# Mutating a minibinder against a gammaproteobacterial globin

The target is a globin from Gammaproteobacteria.

Target sequence: MNPDQGPAFGVGDASFQAAGGEPGLQRLVADFYQVMDLAPEAAGVRAMYPADVSDARDRLASFLSGWLGGPKRYAEKYGGISIPQFHTRWQVGEAERDAWLFCMEQAIARQPFTPEFADYLLRQLRVPAERIRQVQAACPMRPGQS

Starting binder sequence: GGFSLQAFFDFLEELGLPGVEDLQDFVEFFELIGGDFQRMIRQALESEESRESFRRVLKIFLPDLTDEQFEAIMRFIEENQ

Predicted complex (target, then binder):
Amino acid sequence: MNPDQGPAFGVGDASFQAAGGEPGLQRLVADFYQVMDLAPEAAGVRAMYPADVSDARDRLASFLSGWLGGPKRYAEKYGGISIPQFHTRWQVGEAERDAWLFCMEQAIARQPFTPEFADYLLRQLRVPAERIRQVQAACPMRPGQS
Amino acid sequence: GGFSLQAFFDFLEELGLPGVEDLQDFVEFFELIGGDFQRMIRQALESEESRESFRRVLKIFLPDLTDEQFEAIMRFIEENQ
Repeated sequence: MNPDQGPAFGVGDASFQAAGGEPGLQRLVADFYQVMDLAPEAAGVRAMYPADVSDARDRLASFLSGWLGGPKRYAEKYGGISIPQFHTRWQVGEAERDAWLFCMEQAIARQPFTPEFADYLLRQLRVPAERIRQVQAACPMRPGQS
Repeated sequence: GGFSLQAFFDFLEELGLPGVEDLQDFVEFFELIGGDFQRMIRQALESEESRESFRRVLKIFLPDLTDEQFEAIMRFIEENQ
């Protein structure tokens, strides 16, 4: 009889380690943006990014590091700077959210993650993603007046 | 000089409001997927309608936010734009 000793995701850096640390997150985000480049489902959300996504990859990996209990790389690199200019639009709706999550789901499936961690990570990412709907409902529409 | 989101979050923490870490996580995620939270903040200074929308957004994450604290946040934004 095996005791239930599975990783306690969300405690300390357990999720960060389950992702393979910073190298694992770099692989995840590289695959994420590759899916976004190639999948027809993602064409709309891809259009929100510049042709060179290297800055976006670093930001996403940096966010995930801290969000999963690892080093707070996003705050270190970006927390004291004005909002980045790599987004060509500031509007984010359900279609962009859903395409984003699709890309993440495909990228997660390509990693050497346990099924338990893959499921946990996707569920956790849906939390802030669902918050997008709430924020959009609370805030007036913002036309792309750049 | 631009408005700093880190300074904004530091100010919210000084107010003692629960939920600032959750708001910060959301804002970082929102920016990553193409949102522009700083523009939302700037728009809150432009009209009463946008101001109230911003209050509603903050209340999603900071449910204990009082009217006095919201006014303090708006003064902070105004002084640091």

All structures and binding effects described here are computed predictions, not laboratory measurements.

## Step 1: Phe29Trp + Phe61Tyr

The Phe29Trp + Phe61Tyr variant should bind far less tightly than the starting binder, our first working design. In helix 2, binder Phe29 nestles among target Phe63, Trp100, Pro128, Ala129 and Ile132, while Phe61 in helix 4 lies against target Arg131 and Val135. Larger or more polar rings may fit these sites poorly, but the variant has no reliable modelled pose to confirm this. Both mutations are dropped.

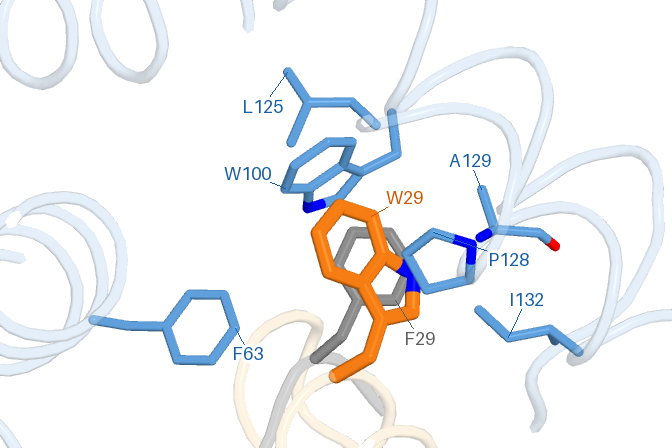
Phe29Trp near target Phe63, Trp100 and Ile132, with the old side chain gray, the new one orange and target residues blue. These views use one predicted model apiece and draw its polar contacts as dashes; the description keeps to bonds found in a majority of the models.

## Step 2: Glu21Leu + Phe30Glu + Ile33Val

Glu21Leu + Phe30Glu + Ile33Val likely makes the binder neither tighter nor looser. All three sit in helix 2. Position 21 gives up a faint touch on target Lys72, and positions 30 and 33 both lose target Ile132. Val33 still reaches target Val92 and Trp100, so the lost contacts appear dispensable here. The working design is unchanged.

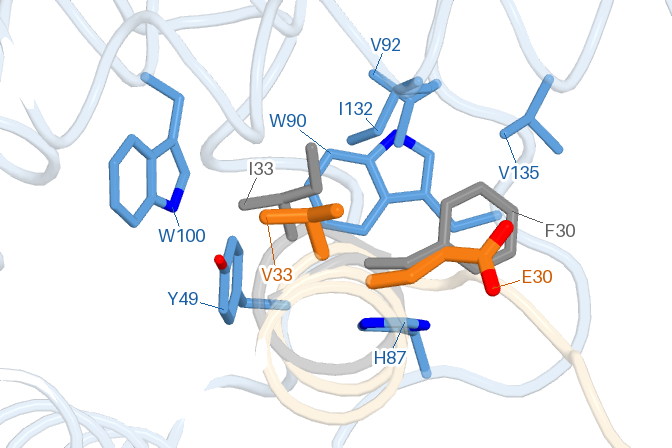
Ile33Val and Phe30Glu beside target Val92, Trp100 and Ile132.

## Step 3: Leu32Ile + Ile33Met

For Leu32Ile + Ile33Met, the computed verdict is beneficial. Binder Ile32 loses leucine's backbone hydrogen bond to target Tyr49, but keeps Arg59, Leu60 and Phe63 and adds Tyr74. Met33 retains target Val92, Trp100 and Ile132, and binder Glu31 gains a hydrogen bond to target Tyr74. The reshaped side chains may seat helix 2 better on this largely nonpolar surface. Both join the working design.

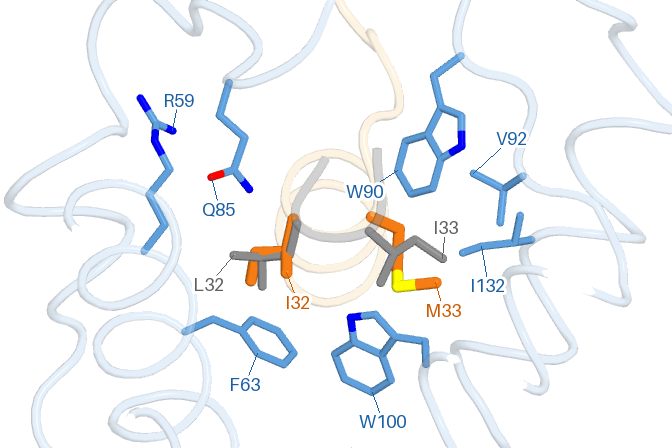
Leu32Ile and Ile33Met with target Arg59, Phe63, Val92 and Trp100.

## Step 4: Glu21Trp + Glu28Tyr

The Glu21Trp + Glu28Tyr pair is predicted to reduce affinity. Binder Trp21 finds no lasting partner, and Tyr28 meets the same target residues as glutamate did, Phe63 and Tyr74. New contacts form with target Ile83 and Ala138, but binder Phe29 loses target Ala129 and Glu31 loses its hydrogen bond. The added bulk may nudge helix 2 out of place. Neither mutation is kept.

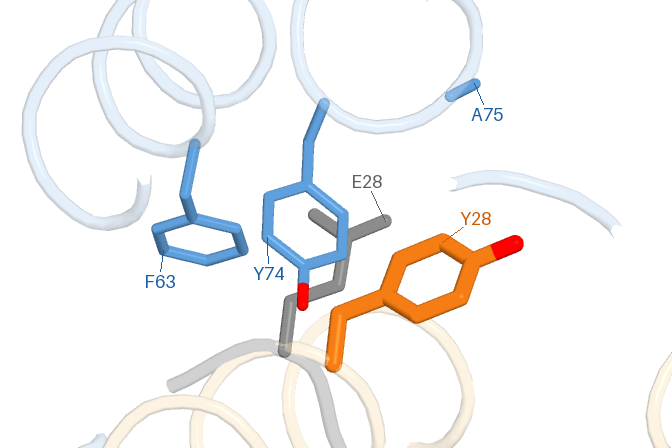
Glu28Tyr beside target Phe63 and Tyr74.

## Step 5: Phe29Trp + Gly34Phe + Phe61Glu

Owing to Phe29Trp + Gly34Phe + Phe61Glu, the modelled complex weakens sharply. Binder Trp29 trades target Ala129 and Ile132 for Leu64, Trp67 and Leu125. Phe34 replaces a flexible loop glycine and reaches target Met48, Val92 and Trp100. Binder Glu61 forms a salt bridge with target Arg131 but abandons Val135. New contacts evidently need not mean a better fit. As in step 1, positions 29 and 61 change together, so blame cannot be divided. The variant is discarded.

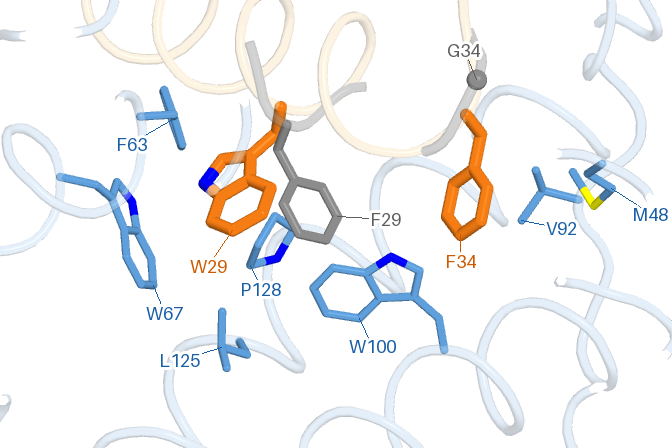
Phe29Trp and Gly34Phe among target Met48, Phe63, Trp67 and Trp100.

## Step 6: Asp36Glu + Arg39Gln + Phe61Tyr

Put simply, Asp36Glu + Arg39Gln + Phe61Tyr is expected to make the binder stick less tightly. Binder Glu36, in a loop, and Gln39, in helix 3, only graze the target. Tyr61 keeps target Arg131 but loses Val135, while binder Ile60 loses Arg131. A hydroxyl may be unwelcome near the nonpolar valine, though this is not tested alone. The working design stands.

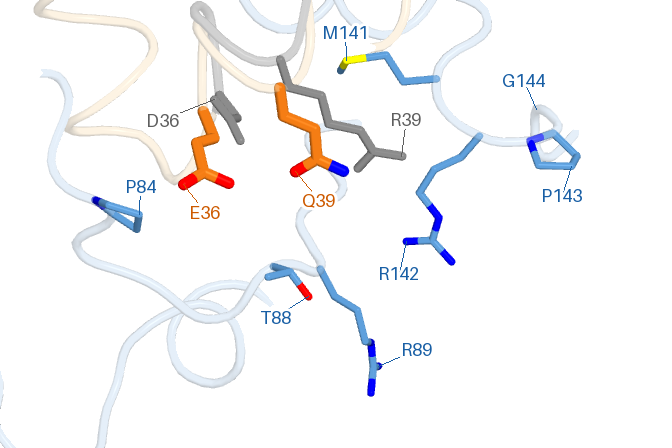
Arg39Gln and Asp36Glu near target Pro84, Met141 and Arg142.

## Step 7: Glu28Asp + Ser53Glu

The Glu28Asp + Ser53Glu variant should bind about as well as the working design. The shorter binder Asp28 still meets target Phe63 and Tyr74. In helix 4, Glu53 stays against target Cys139 and adds a salt bridge to Arg142, while binder Glu31 loses its hydrogen bond. These effects may cancel, or each may be small. Neither mutation is carried forward.

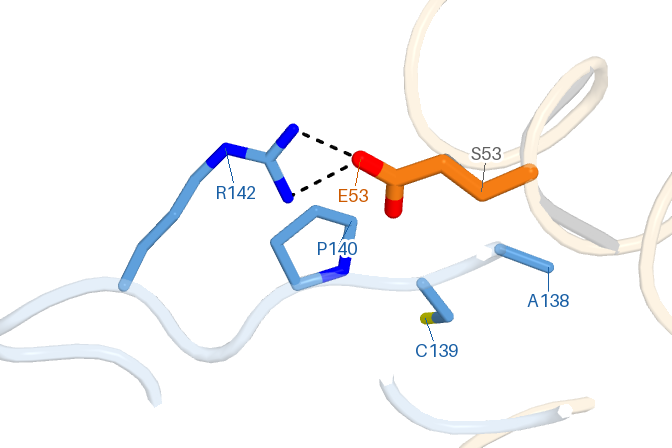
Ser53Glu near target Cys139 and Arg142, with the old binder laid onto the new pose.

## Step 8: Ser4Leu + Phe26Leu

Ser4Leu + Phe26Leu likely makes a much looser binder. Leu4, in the binder's opening loop, settles against target Gly80. In helix 2, Phe26 spans target Arg131, Ile132 and Val135, whereas Leu26 keeps Arg131, picks up Pro128 and loses the other two. Leucine probably cannot cover this patch as a broad ring does, although position 4 may also contribute. Both are dropped.

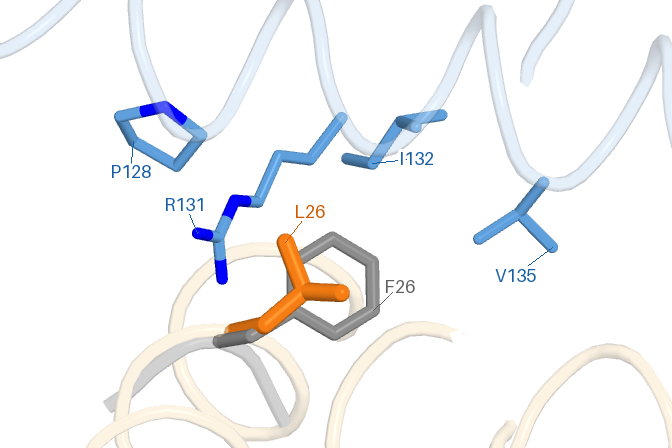
Phe26Leu with target Pro128, Arg131, Ile132 and Val135.

## Step 9: Met33Trp + Ile60Arg

For Met33Trp + Ile60Arg, the predicted verdict is strongly detrimental. Binder Trp33 keeps methionine's partners and adds target Arg97 and Ala129. Arg60 hydrogen-bonds to target Gln134 but loses Arg131 and Val135, and neighboring binder Phe61 loses Val135 too. A positive charge may disrupt helix 4's nonpolar face beside target Arg131, or tryptophan may crowd its own site. The working design is unchanged.

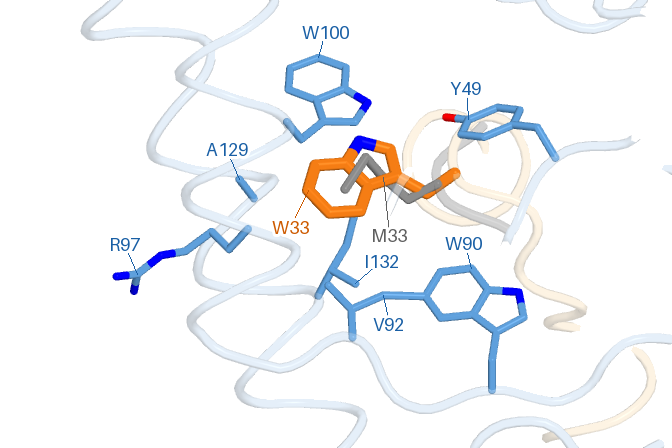
Met33Trp among target Val92, Arg97, Trp100, Ala129 and Ile132.

## Step 10: Met33Tyr + Gln43Met

The Met33Tyr + Gln43Met pair is roughly neutral for predicted affinity. Binder Tyr33 holds target Val92, Trp100 and Ile132, and adds both packing and a backbone hydrogen bond with Trp90. Position 43, in helix 3, loses a marginal contact with target Met141. There seems to be room for a ring at 33, but no clear reward. Neither is kept.

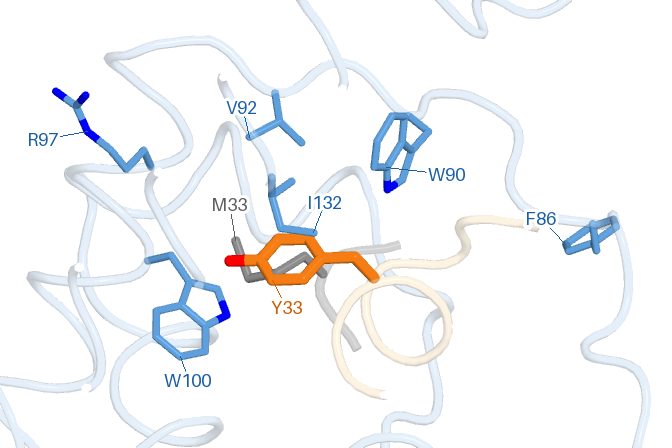
Met33Tyr with target Trp90, Val92, Trp100 and Ile132.

## Step 11: Gly2Asn + Ser50Arg

Owing to Gly2Asn + Ser50Arg, the complex is expected to strengthen. Neither original residue holds a steady target contact. Now binder Asn2 rests on target Ile81, and the long Arg50 reaches from helix 4 to hydrogen-bond with the backbone of target Pro140. Extending the interface into these target loops may outweigh binder Ile60's loss of target Arg131. Both enter the working design.

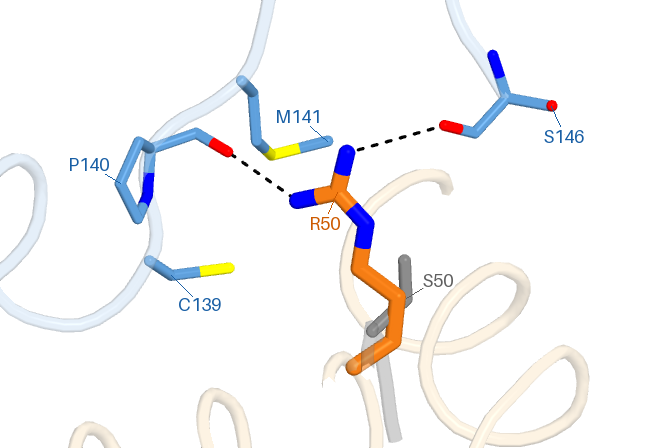
Ser50Arg near target Cys139, Pro140 and Met141.

## Step 12: Phe26Met + Phe30Met + Arg39Tyr

Phe26Met + Phe30Met + Arg39Tyr makes the binder stick less tightly in the model. Binder Met26, like Leu26, gains target Pro128 and loses Val135. Met30 keeps target Ile132 and adds Trp90. Tyr39 stays on target Met141 but lacks arginine's hydrogen bond to the Gln145 backbone, and binder Arg50 loses its bond too. The echo of step 8 suggests that the ring at 26 matters. All three are dropped.

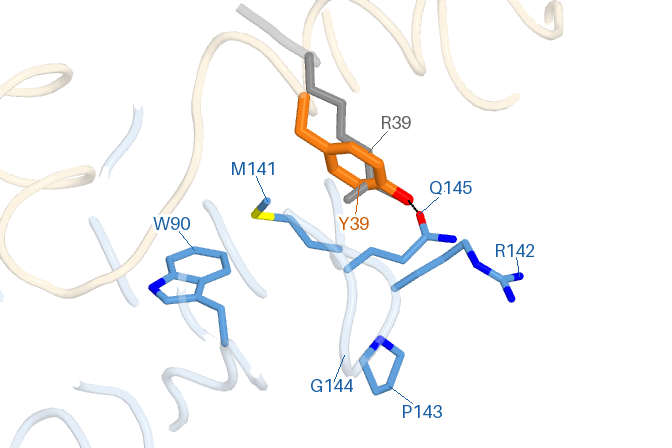
Arg39Tyr near target Met141 and Gln145.

## Step 13: Phe30Gln + Ser53Phe

The Phe30Gln + Ser53Phe variant should bind less tightly than the working design. Binder Gln30 exchanges target Ile132 for a hydrogen bond to the Trp90 backbone. Phe53 spreads across target Trp90, Val135, Ala138, Cys139 and Pro140 but loses serine's hydrogen bond to Ala138. Binder Met40 shifts from target Cys139 to Trp90, and Arg50's bond disappears. Since step 2 tolerates a polar residue at 30, crowding at 53 is the likelier cause. Neither is kept.

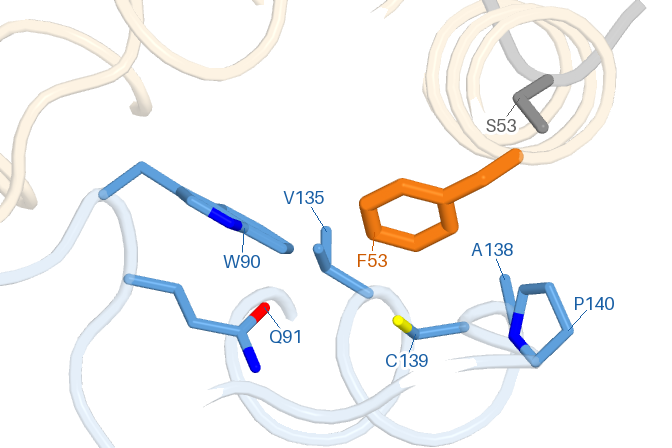
Ser53Phe against target Trp90, Val135, Ala138, Cys139 and Pro140.

## Step 14: Met33Ile + Arg39Glu + Arg50Ser

Met33Ile + Arg39Glu + Arg50Ser likely leaves binding about the same. Binder Ile33 keeps methionine's partners. Glu39 and Ser50 lose their hold on the target's C-terminal tail, while binder Met40 gains target Trp90. Two adopted mutations are reversed at little apparent cost, hinting that Ile32 and Asn2 matter more to steps 3 and 11, though neither is isolated. The working design keeps Met33, Arg39 and Arg50.

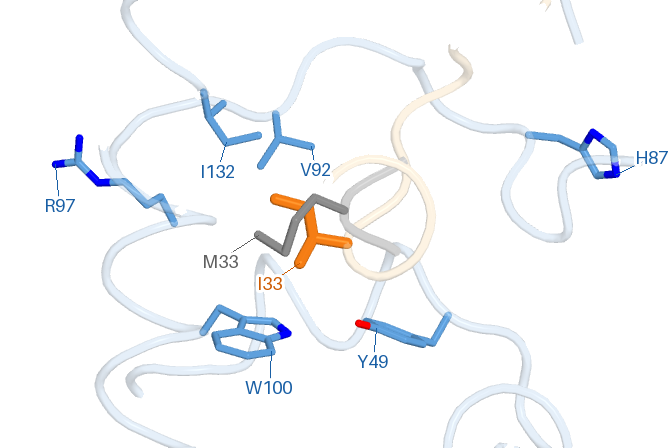
Met33Ile with target Val92, Trp100 and Ile132.

## Step 15: Ile32Leu + Met33Leu

For Ile32Leu + Met33Leu, the computed verdict is detrimental. Binder Leu32 recovers target Arg59 and the backbone hydrogen bond to Tyr49, but loses Tyr74. Leu33 loses target Ile132, a loss tolerated with Val33 in step 2. This suggests, without proving, that isoleucine's branching near the backbone suits position 32 better. Both are dropped.

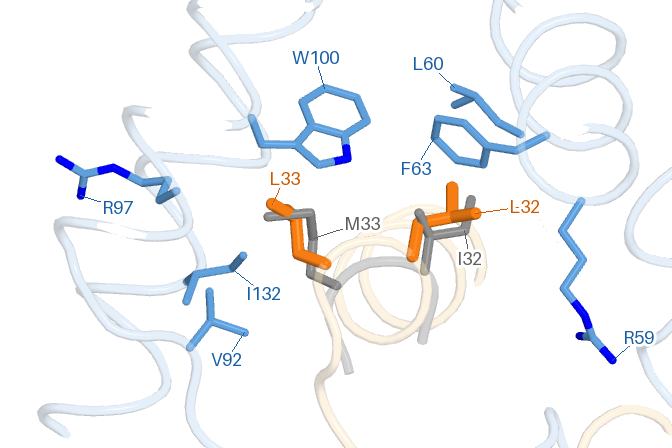
Ile32Leu and Met33Leu with target Arg59, Phe63, Trp100 and Ile132.

## Step 16: Glu28Leu + Arg39Lys

The Glu28Leu + Arg39Lys pair reduces predicted affinity. Binder Leu28 keeps target Phe63 and Tyr74 and gains Ile81, which binder Leu5 and Phe9 now also touch. Lys39 merely brushes target Trp90 and Gln145, and binder Glu31 loses its hydrogen bond. Similar losses are tolerated in steps 7 and 14, so the contacts do not readily explain the decline. Position 28 may prefer an acid. The working design stands.

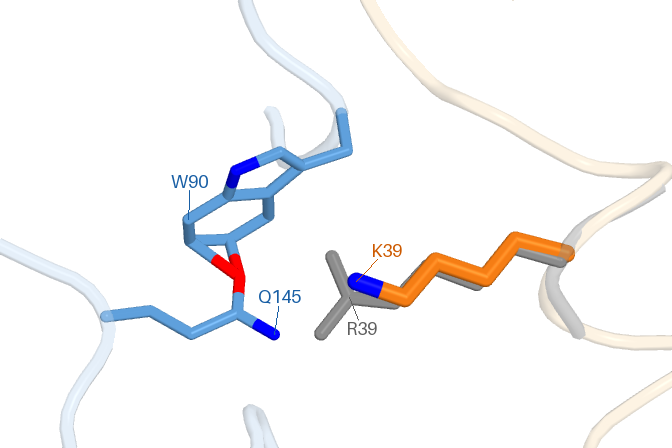
Arg39Lys near target Trp90 and Gln145, with the old binder laid onto the new pose.

## Step 17: Ser4Asn + Gln6Leu + Met40Ile

Owing to Ser4Asn + Gln6Leu + Met40Ile, the modelled complex strengthens. Binder Asn4 lightly touches target Gly80 and Ile81. In helix 1, Gln6 only grazes target Gly79 in the working design, whereas Leu6 lies against Gly79 and Gly80 and makes a backbone-to-backbone hydrogen bond with Gly79. Binder Ile40, in helix 3, keeps target Cys139 and releases Met141. A closer fit to the glycine loop, whose backbone is easily approached, may explain the gain. All three are adopted.

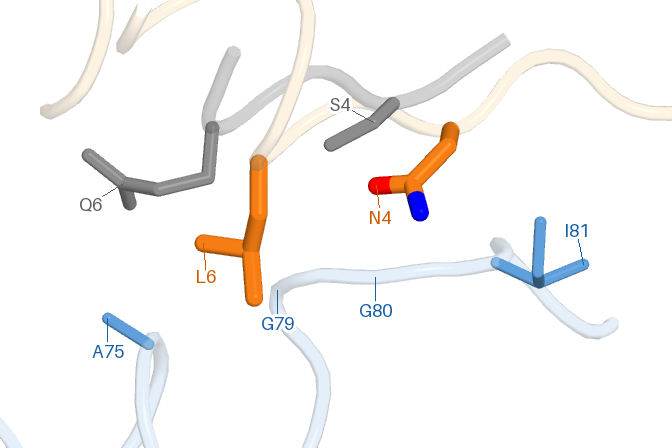
Gln6Leu and Ser4Asn beside target Gly79, Gly80 and Ile81.

## The resulting design

The step 17 design is the best overall, with a confidently modelled interface and far better predicted binding than the start. It carries Gly2Asn + Ser4Asn + Gln6Leu + Leu32Ile + Ile33Met + Met40Ile + Ser50Arg.

Final binder sequence: GNFNLLAFFDFLEELGLPGVEDLQDFVEFFEIMGGDFQRIIRQALESEERRESFRRVLKIFLPDLTDEQFEAIMRFIEENQ

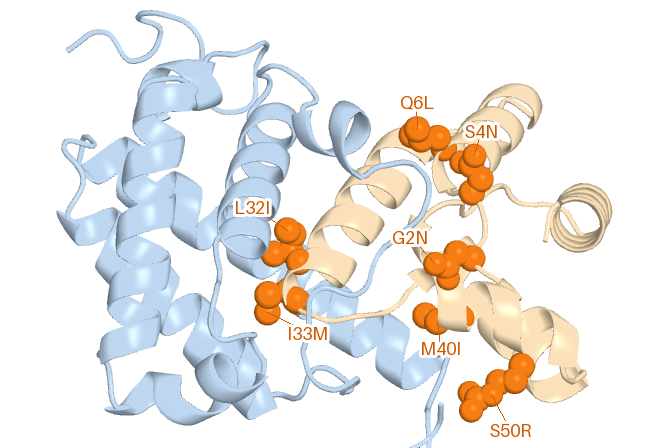
The whole final complex, with the target pale blue, the binder pale orange and side chains that differ from the start as orange spheres.

## What this target wants

The predictions favor a nonpolar interface built on binder helices 2 and 4, although every step combines mutations, so individual preferences are inferences. Keep binder Phe29 among target Phe63, Trp100 and Ile132, and binder Phe26, Ile60 and Phe61 around target Val135. Isoleucine is favored at binder position 32, against target Leu60, Phe63 and Tyr74. Position 33 is more forgiving, accepting methionine, isoleucine, valine or tyrosine against target Val92 and Trp100.

At the edges, the predictions favor binder Asn2, Asn4 and Leu6 along the target's Gly79 to Ile81 loop, together with Ile40 against target Cys139. An acid suits binder position 28, and serine or glutamate suits 53. The binder's arginines at 39 and 50 appear optional.

The changes to avoid, on these predictions, are losing the ring at binder position 26, enlarging the one at 29, adding polarity or charge at 60 or 61, and placing bulky nonpolar groups at 28 or 53. A new hydrogen bond or salt bridge is not expected to repay lost packing on target Val135.